# A minibinder for an aminoglycoside N(6')-acetyltransferase

The surface this binder covers is largely hydrophobic, formed by one face of a helix and the strands beside it. It belongs to an aminoglycoside N(6')-acetyltransferase from Legionellaceae, and the binder is a 64-residue miniprotein with three helices. Every structure and binding outcome here comes from computation, and none has been measured.

Target sequence: MMPTNMMILLMGIAGTGKKTIGEAITTLASQFRLAHHHAWIDPVLKLLGNDAQVFWSLDDKGWAALNKARDVIFDTMTEVCSKETSFVITYELLANNSWHQEFFNQVQAVAQKRDDIGAVFWTKKGNF

Starting binder: MKIRFPPVSEGAKKIYKLIALLIEMAEYGIDLDELVVEASGSDVDTAIEKFKEIIEKHLKKKKQ

The predicted pose of the binder on its target:
Amino acid sequence: MMPTNMMILLMGIAGTGKKTIGEAITTLASQFRLAHHHAWIDPVLKLLGNDAQVFWSLDDKGWAALNKARDVIFDTMTEVCSKETSFVITYELLANNSWHQEFFNQVQAVAQKRDDIGAVFWTKKGNF
Amino acid sequence: MKIRFPPVSEGAKKIYKLIALLIEMAEYGIDLDELVVEASGSDVDTAIEKFKEIIEKHLKKKKQ
Repeated sequence: MMPTNMMILLMGIAGTGKKTIGEAITTLASQFRLAHHHAWIDPVLKLLGNDAQVFWSLDDKGWAALNKARDVIFDTMTEVCSKETSFVITYELLANNSWHQEFFNQVQAVAQKRDDIGAVFWTKKGNF
Repeated sequence: MKIRFPPVSEGAKKIYKLIALLIEMAEYGIDLDELVVEASGSDVDTAIEKFKEIIEKHLKKKKQ
């Protein structure tokens, strides 16, 4: 019997294998779909000129655009996707960046609206 | 360290275990791409047991 719909959040710093682990989960447990954070970030950054350099120079409008792209993904999960679908969401944890609490709150809100079983996993050991 | 809601079903517990094993193997530097291909088509229980064996084998080599 397939488990009830789940919302899994993989957190970690860059290079800790979050995308690879997320892909493994979807391959081994087919009810899961992967929402890798670069999938919605990179299209926006590409339009703004240069992915890596533009990221560190984003103004308020650039950040608002990234947030709108994220909102489309989360609204799709909440309003369009089947309640039987489970999700793995990846996100990059930046040292000393407290804005990730807003991200956690948004994921929690999606899971609550969907009545998902939620869990957070870290891909690298650390005191958080 | 892992933070999660309490599991409510045996299916959820299996998924938590699978994820924990994948994370542990990645931390050890084990190549997940090849392992996932080899386990593809297996049920979750079979994949879990295979990954436990791989981790145990890795830990024995490291203690030498």

At the start, the binder's first helix lies across target helix residues I21, A24, I25 and L28 and target strand residues M6, I8, F32, I117, A119 and F121. Its other helices and N-terminal loop add smaller contacts. Each mutant is built from the working design, the best so far, and compared with it. Residues belong to the binder unless marked as the target's.

## F5I, A12E and A47E

Loop residue F5 rests on target G118, and A12 in helix 1 on target M6 and I117. A47 in helix 3 makes no consistent contact.

Predicted affinity falls, and the mutant is discarded. The model cannot place it confidently. A carboxylate at position 12 may suit its nonpolar neighbours poorly, though the other replacements could share the blame.

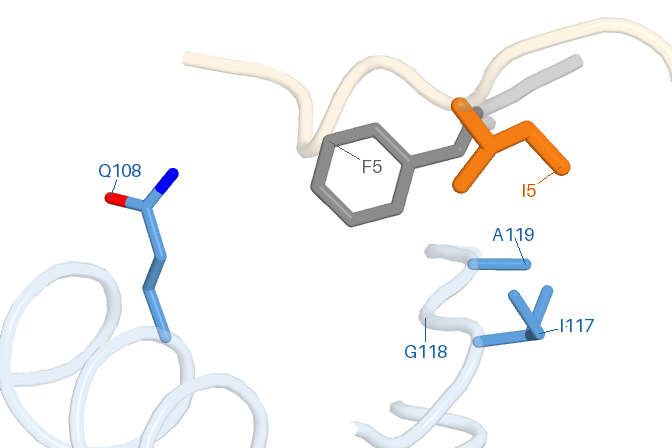
F5I beside target Q108, I117, G118 and A119, with the old side chain gray, the new one orange and target residues blue. These views use one predicted model apiece and draw its polar contacts as dashes; the text goes by what most predictions agree on, which may be fewer bonds.

## F5S, I15D and A47L

F5 and A47 change again, along with I15 in helix 1, which lies against target M6 and F32.

With these replacements, the binder is expected to grip much more loosely than the working design. No reliable complex emerges. Burying aspartate against methionine and phenylalanine is probably costly, and serine gives up F5's ring.

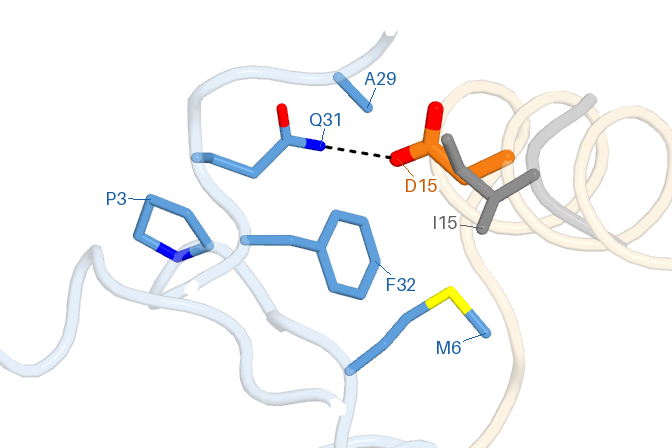
I15D near target M6 and F32.

## M1S, K2M and E27D

In the N-terminal loop, M1 grazes target W122 and K2 has no stable partner. E27 in helix 1 brushes target T123, K124 and K125.

According to the model, this set likely enhances binding, and it becomes the working design. S1 still grazes target W122, while M2 lightly meets target V120, F121 and W122. D27 settles against target K124, and I15 gains target M2. A nonpolar residue near the strand and a shorter acid beside lysine could both help.

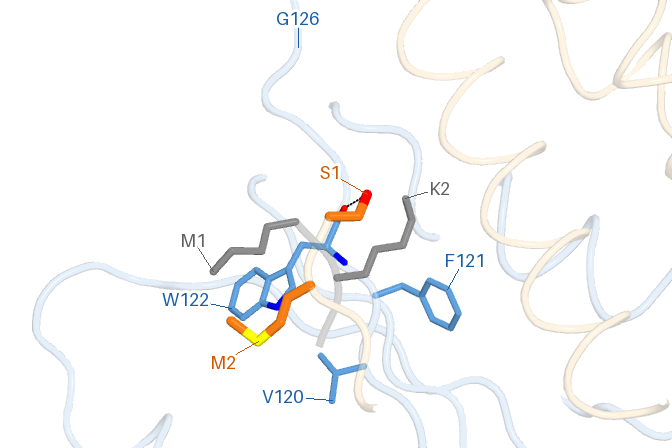
M1S and K2M near target V120, F121 and W122.

## I3K, R4K and I19V

In the loop, I3 leans on target F121 and R4 skims target G118. I19 in helix 1 reaches target I8, I25 and F121.

The variant's computed affinity is roughly maintained, so the working design stands. Neither lysine finds a steady partner, V19 loses target I8, and D27 leaves target K124. I23 gains target I21, which may compensate. A slightly smaller hydrophobic residue seems tolerable at position 19.

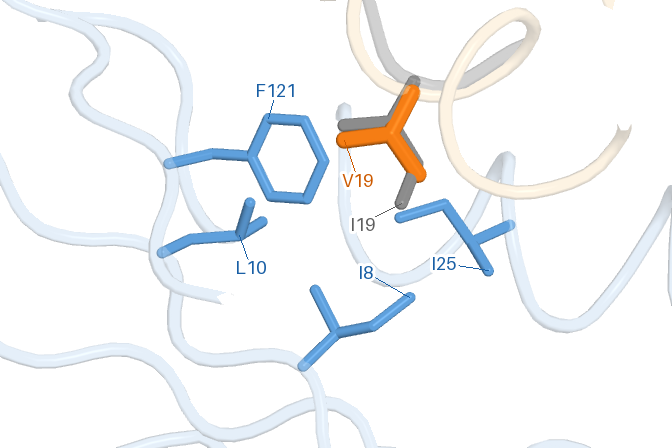
I19V among target I8, L10, I25 and F121.

## R4F, G11I and Y16W

R4 skims target G118. In helix 1, G11 lies just within reach of target M1, M2 and P3, and Y16 covers target M6, A119 and F121.

Relative to the working design, predicted affinity is sharply lowered. W16 keeps the same partners, F4 only grazes target V120, and I11 has no steady contact. I15 loses target M2. Added bulk may displace the target's N-terminus, but that small change hardly explains so large a drop.

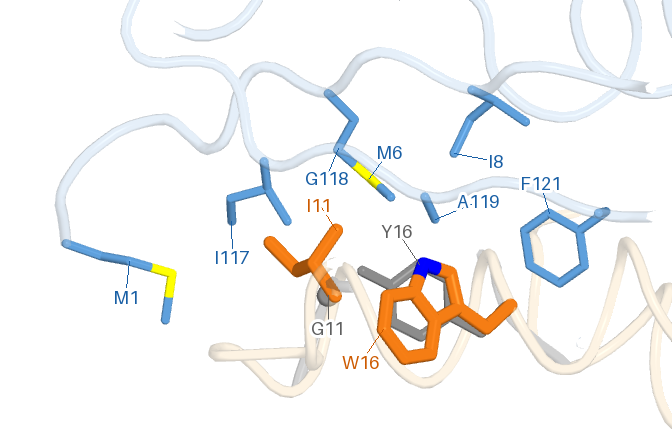
Y16W and G11I near target M1, M6, A119 and F121.

## S1L, P6L and P7I

All three sit in the N-terminal loop. S1 grazes target W122, and neither proline makes a lasting contact.

Modelled recognition of the target is poorer. The binder docks differently, with I7 against target W122, L6 brushing target V120 and F121, and L1 near target D116. Prolines restrict the backbone, so these two may shape the loop without touching the target.

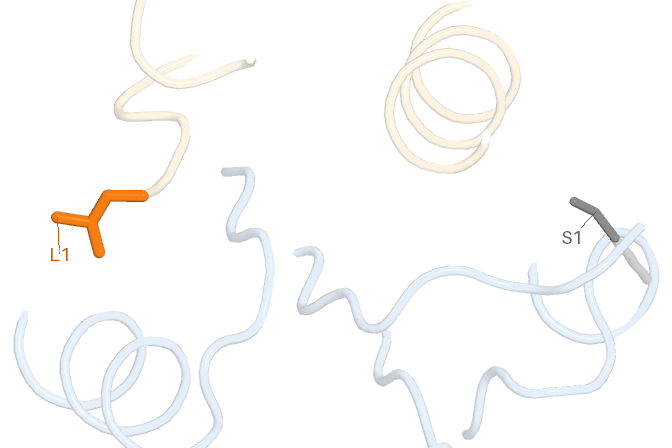
S1L with the two binders superimposed and no target residue close enough to draw.

## P7A, E10L and A12R

P7 in the loop and E10 in helix 1 have no regular partners. A12 now rests on target P3.

Predicted affinity is severely compromised, and the model settles on no convincing arrangement. Like the earlier glutamate, arginine puts a long, charged side chain into a nonpolar spot. Losing the proline may also matter.

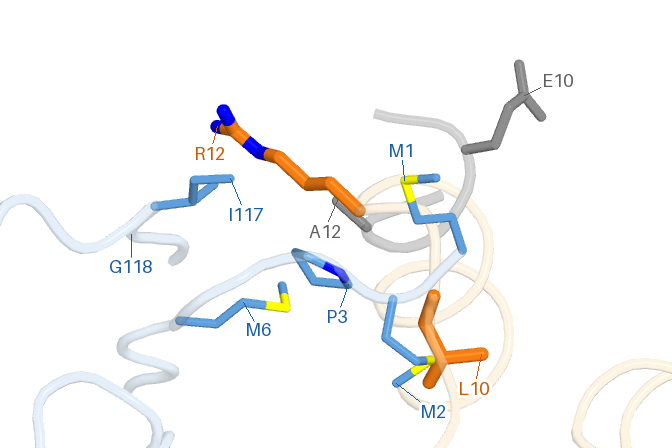
E10L and A12R near target P3, M6 and I117, with the two designs superimposed.

## I15Q, L18I and L32H

I15 touches target M2, M6 and F32, and L18, one turn along, touches target L28. L32 in helix 2 lies on target T20 and I21.

Once these replacements are made, the computed grip is far looser. There is no trustworthy complex to inspect. Two hydrophobic contact residues become polar at once, a likely cause, and the β-branched isoleucine may fit the helix less well.

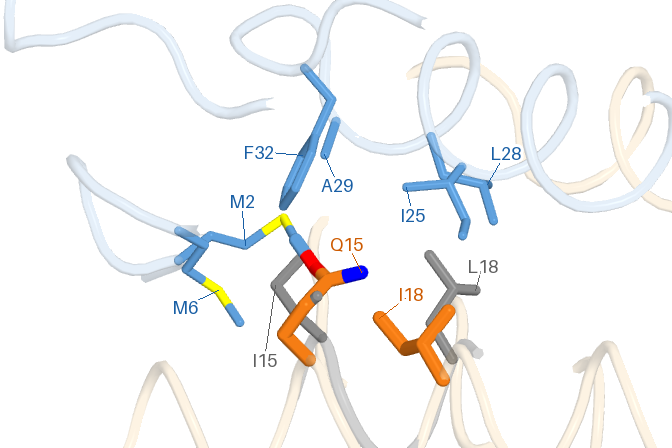
I15Q and L18I near target M2, M6, L28 and F32.

## A26N, D33E and A47I

A26 in helix 1 sits on target I21. D33 in helix 2 just reaches target T20, and A47 just reaches target L28.

The model indicates stronger binding, and all three replacements enter the working design. N26 keeps target I21 and hydrogen-bonds to the backbone of target T16, while E33 has no steady contact. I47 presses on target L28, as does L22, which leaves target I21. The hydrogen bond and fuller burial of target L28 are both plausible gains. Leucine at 47 appeared in a much poorer mutant, but alongside F5S and I15D.

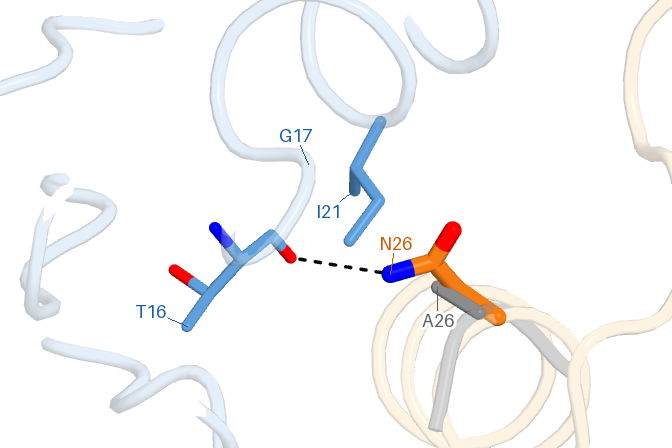
A26N beside target T16, G17 and I21.

## M2V, I19Y and I23L

M2 currently has no stable partner. I19 contacts target I8, I25 and F121, and I23, a turn further on, contacts target I21 and F121.

The variant's predicted affinity decreases steeply. Y19 trades target I8 and I25 for target L10 and I21, and hydrogen-bonds to the backbone of target W122. L23 swaps target F121 for target T123, while V2 meets target F121 and I3 meets target W122. N26 loses both its hydrogen bond and its packing. The large ring may shift the helix, costing more than the new contacts repay.

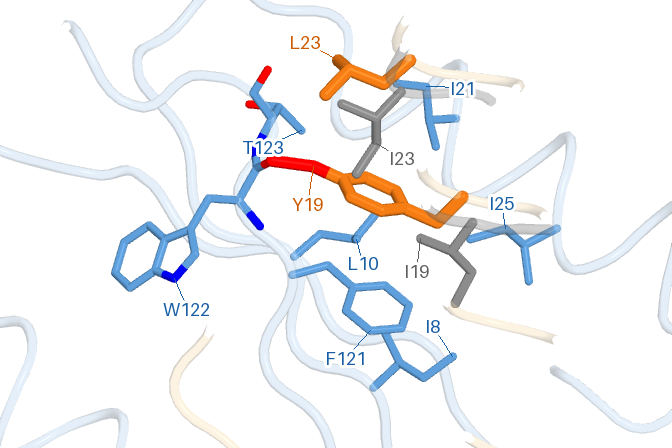
I19Y and I23L among target I8, L10, I21, I25, F121, W122 and T123.

## L18M, A20P and I23L

All three lie in helix 1. L18 touches target L28, A20 grazes target F121, and I23 rests on target I21 and F121.

Compared with the working design, expected affinity is much lower. Yet M18 keeps target L28, P20 meets target F121, and L23 adds target T123. S9 even gains a hydrogen bond to target T4, and S40 one to the backbone of target T27. Contacts do not explain the loss. Proline lacks a backbone NH and may disrupt the helix, although I23L is common to this mutant and the previous one.

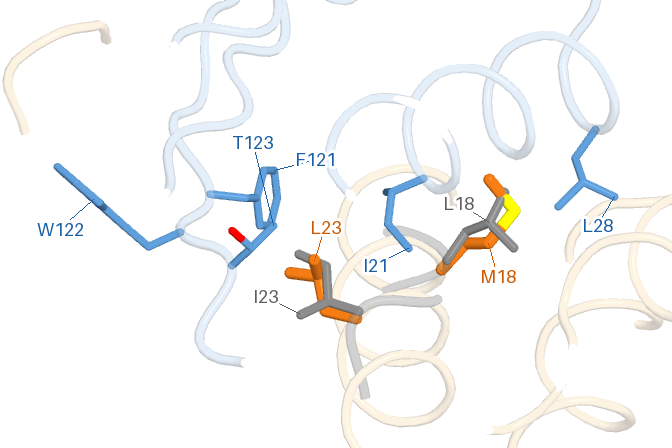
I23L and L18M near target I21, L28, F121 and T123.

## S1M, L18A and V36M

S1 is now free of steady contacts. L18 touches target L28, and V36 in helix 2 spans target A24, T27 and L28.

Predicted recognition is far poorer. A18 and M36 keep their partners, M1 reaches target F121 and W122, and L32 gains target I21. However, L22 and F51 both lose target L28. Shrinking one neighbour of that leucine while enlarging another probably upsets the fit around it.

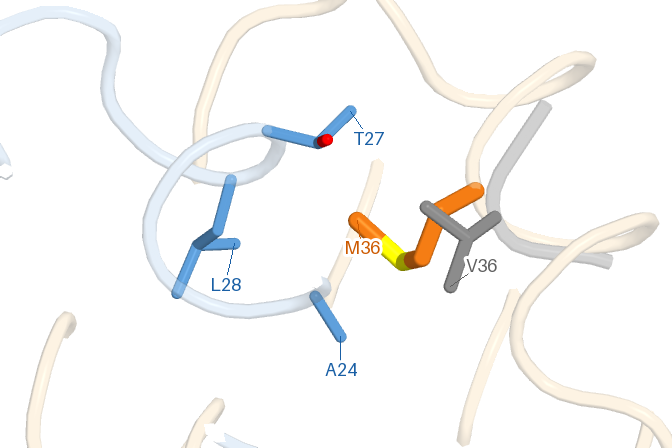
V36M against target A24, T27 and L28.

## L18N, A20F and L22I

Along helix 1, L18 contacts target L28, A20 grazes target F121, and L22 lies on target A24 and L28.

Computed affinity is heavily compromised, and the binder's placement is uncertain. Asparagine is a weak helix former and a poor partner for leucine, so L18N is a suspect, but the bulky F20 and branched I22 cannot be excluded.

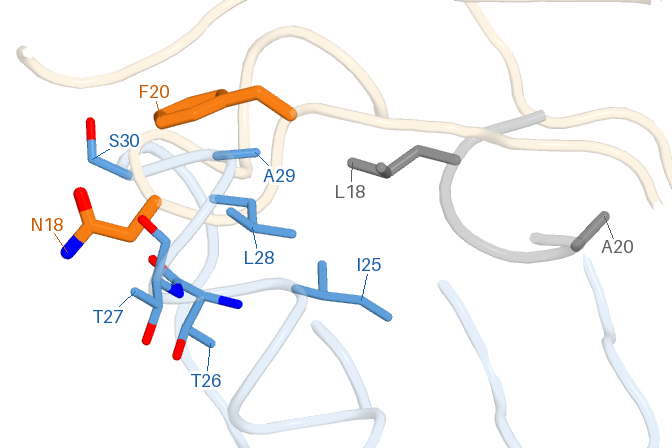
L18N and A20F near target I25 through S30, with the two designs superimposed.

## R4N, E33D and A39D

R4 and E33 have no consistent partners, and A39 in helix 2 lightly touches target L28.

With these in place, the binder is predicted to hold on much more loosely. N4 has no steady contact, D33 grazes target T20, and D39 grazes target L28. The contacts change too little to explain this. A charge beside target L28 may be unfavorable, and two aspartates could weaken helix 2.

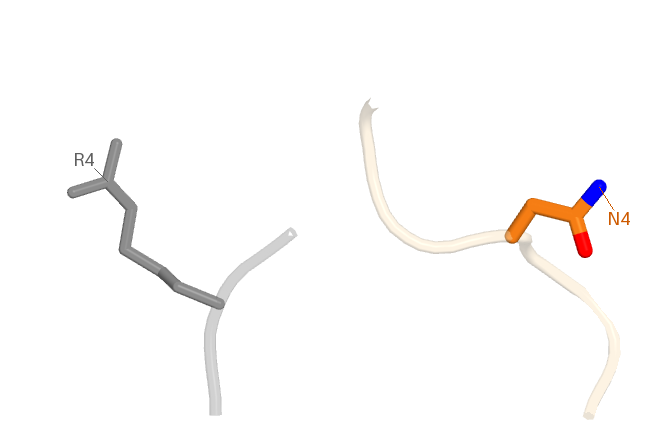
R4N with the two binders superimposed and no target residue close enough to draw.

## I3V, S9A and Y16F

In the loop, I3 rests on target V120 and S9 brushes target P3. Y16 covers target M6, I8, A119 and F121.

By the model's account, binding is likely about the same, and the working design stays. V3 and A9 lose their contacts, while F16 keeps all of tyrosine's partners. The ring appears to do the work here, with little need for the hydroxyl.

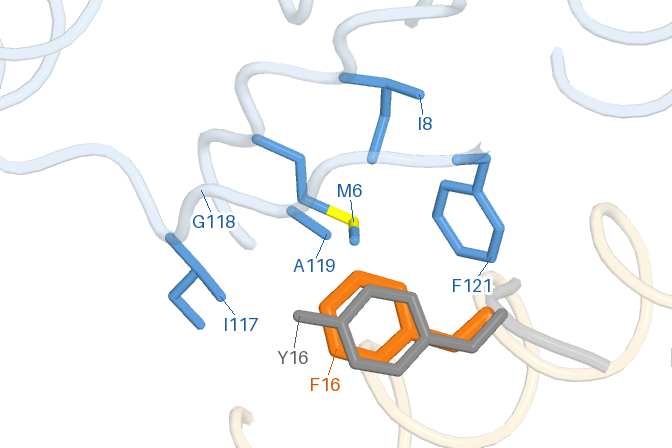
Y16F over target M6, I8, A119 and F121.

## V8S, Y16F and L18M

Loop residue V8 makes no regular contact. Y16 covers target M6, I8, A119 and F121, and L18 touches target L28.

The variant's predicted affinity increases, making it the working design. S8 brushes target I117 and G118, F16 adds target G118, and M18 keeps target L28. A12 loosens from target M6, but M2 now meets target F104, and I3 meets target V107 and Q108. Serine may let the loop settle against this second target helix, though no mutant isolates it. The result also suggests that L18M was not the main problem when combined with A20P and I23L.

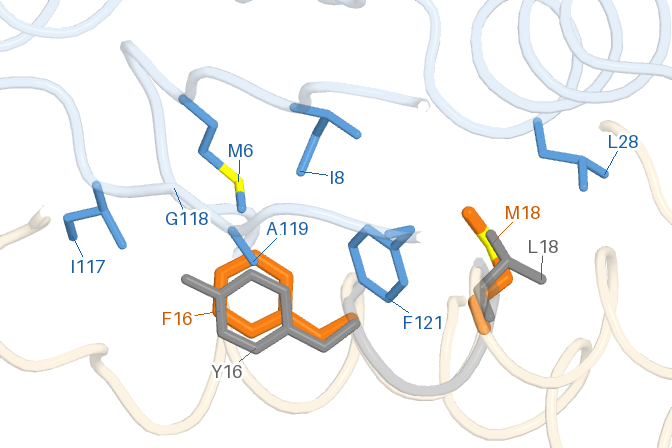
Y16F and L18M near target M6, I8, L28, G118, A119 and F121.

## P6K, A12L and L22I

P6 now rests on target D116. A12 lightly touches target P3, M6 and I117, and L22 lies on target A24 and L28.

Relative to the working design, modelled affinity is lowered. L12 presses on target M6 and I117, I22 adds target I21 and I25, and L32 gains target T20. But the binder shifts, and K6 merely grazes target I117. M2 and I3 lose target F104, and R4 loses a backbone hydrogen bond to target Q108. Removing the proline or crowding position 12 may dislodge the loop.

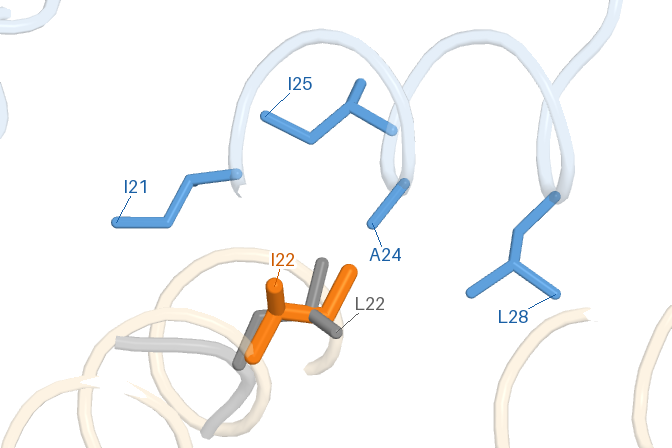
L22I among target I21, A24, I25 and L28.

## The final design

The best design carries M1S, K2M, V8S, Y16F, L18M, A26N, E27D, D33E and A47I. It is predicted to bind far better than the starting binder, with a confidently modelled interface.

Final binder: SMIRFPPSSEGAKKIFKMIALLIEMNDYGIDLEELVVEASGSDVDTIIEKFKEIIEKHLKKKKQ

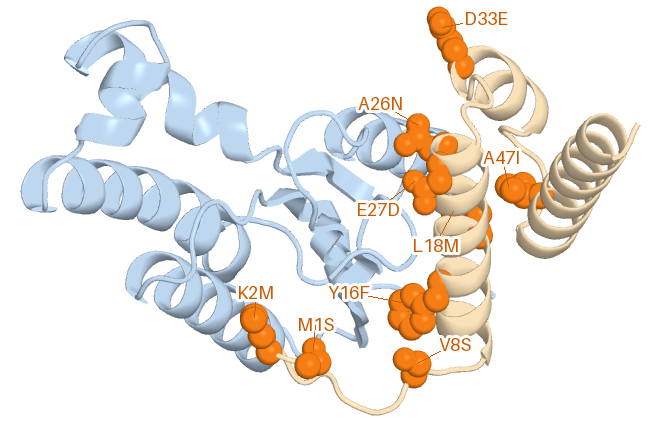
The whole final complex, with the target pale blue, the binder pale orange and side chains that differ from the start as orange spheres.

## What this target wants from a binder

The predictions favor a hydrophobic face on helix 1: I15 against target M6 and F32, phenylalanine or tyrosine at 16 over the target's strands, and aliphatic residues at 19, 22 and 23. They also favor surrounding target L28 with nonpolar side chains, here M18, L22, V36, I47 and F51.

Polar groups fit at the rim, where N26, D27 and S40 hydrogen-bond to the backbones of target T16, K124 and T27, respectively. The N-terminal loop extends the interface, with M2 and I3 on target F104, R4's backbone bonded to target Q108, F5 on target M7, A111, G118 and A119, and P6 on target D116.

The predictions disfavor mutants with larger residues at 12, polar ones at 15, small or polar ones at 18, tyrosine at 19, proline within helix 1, a charge beside target L28, or replacements for the loop's prolines. Each of these came with other changes, so these preferences remain inferences.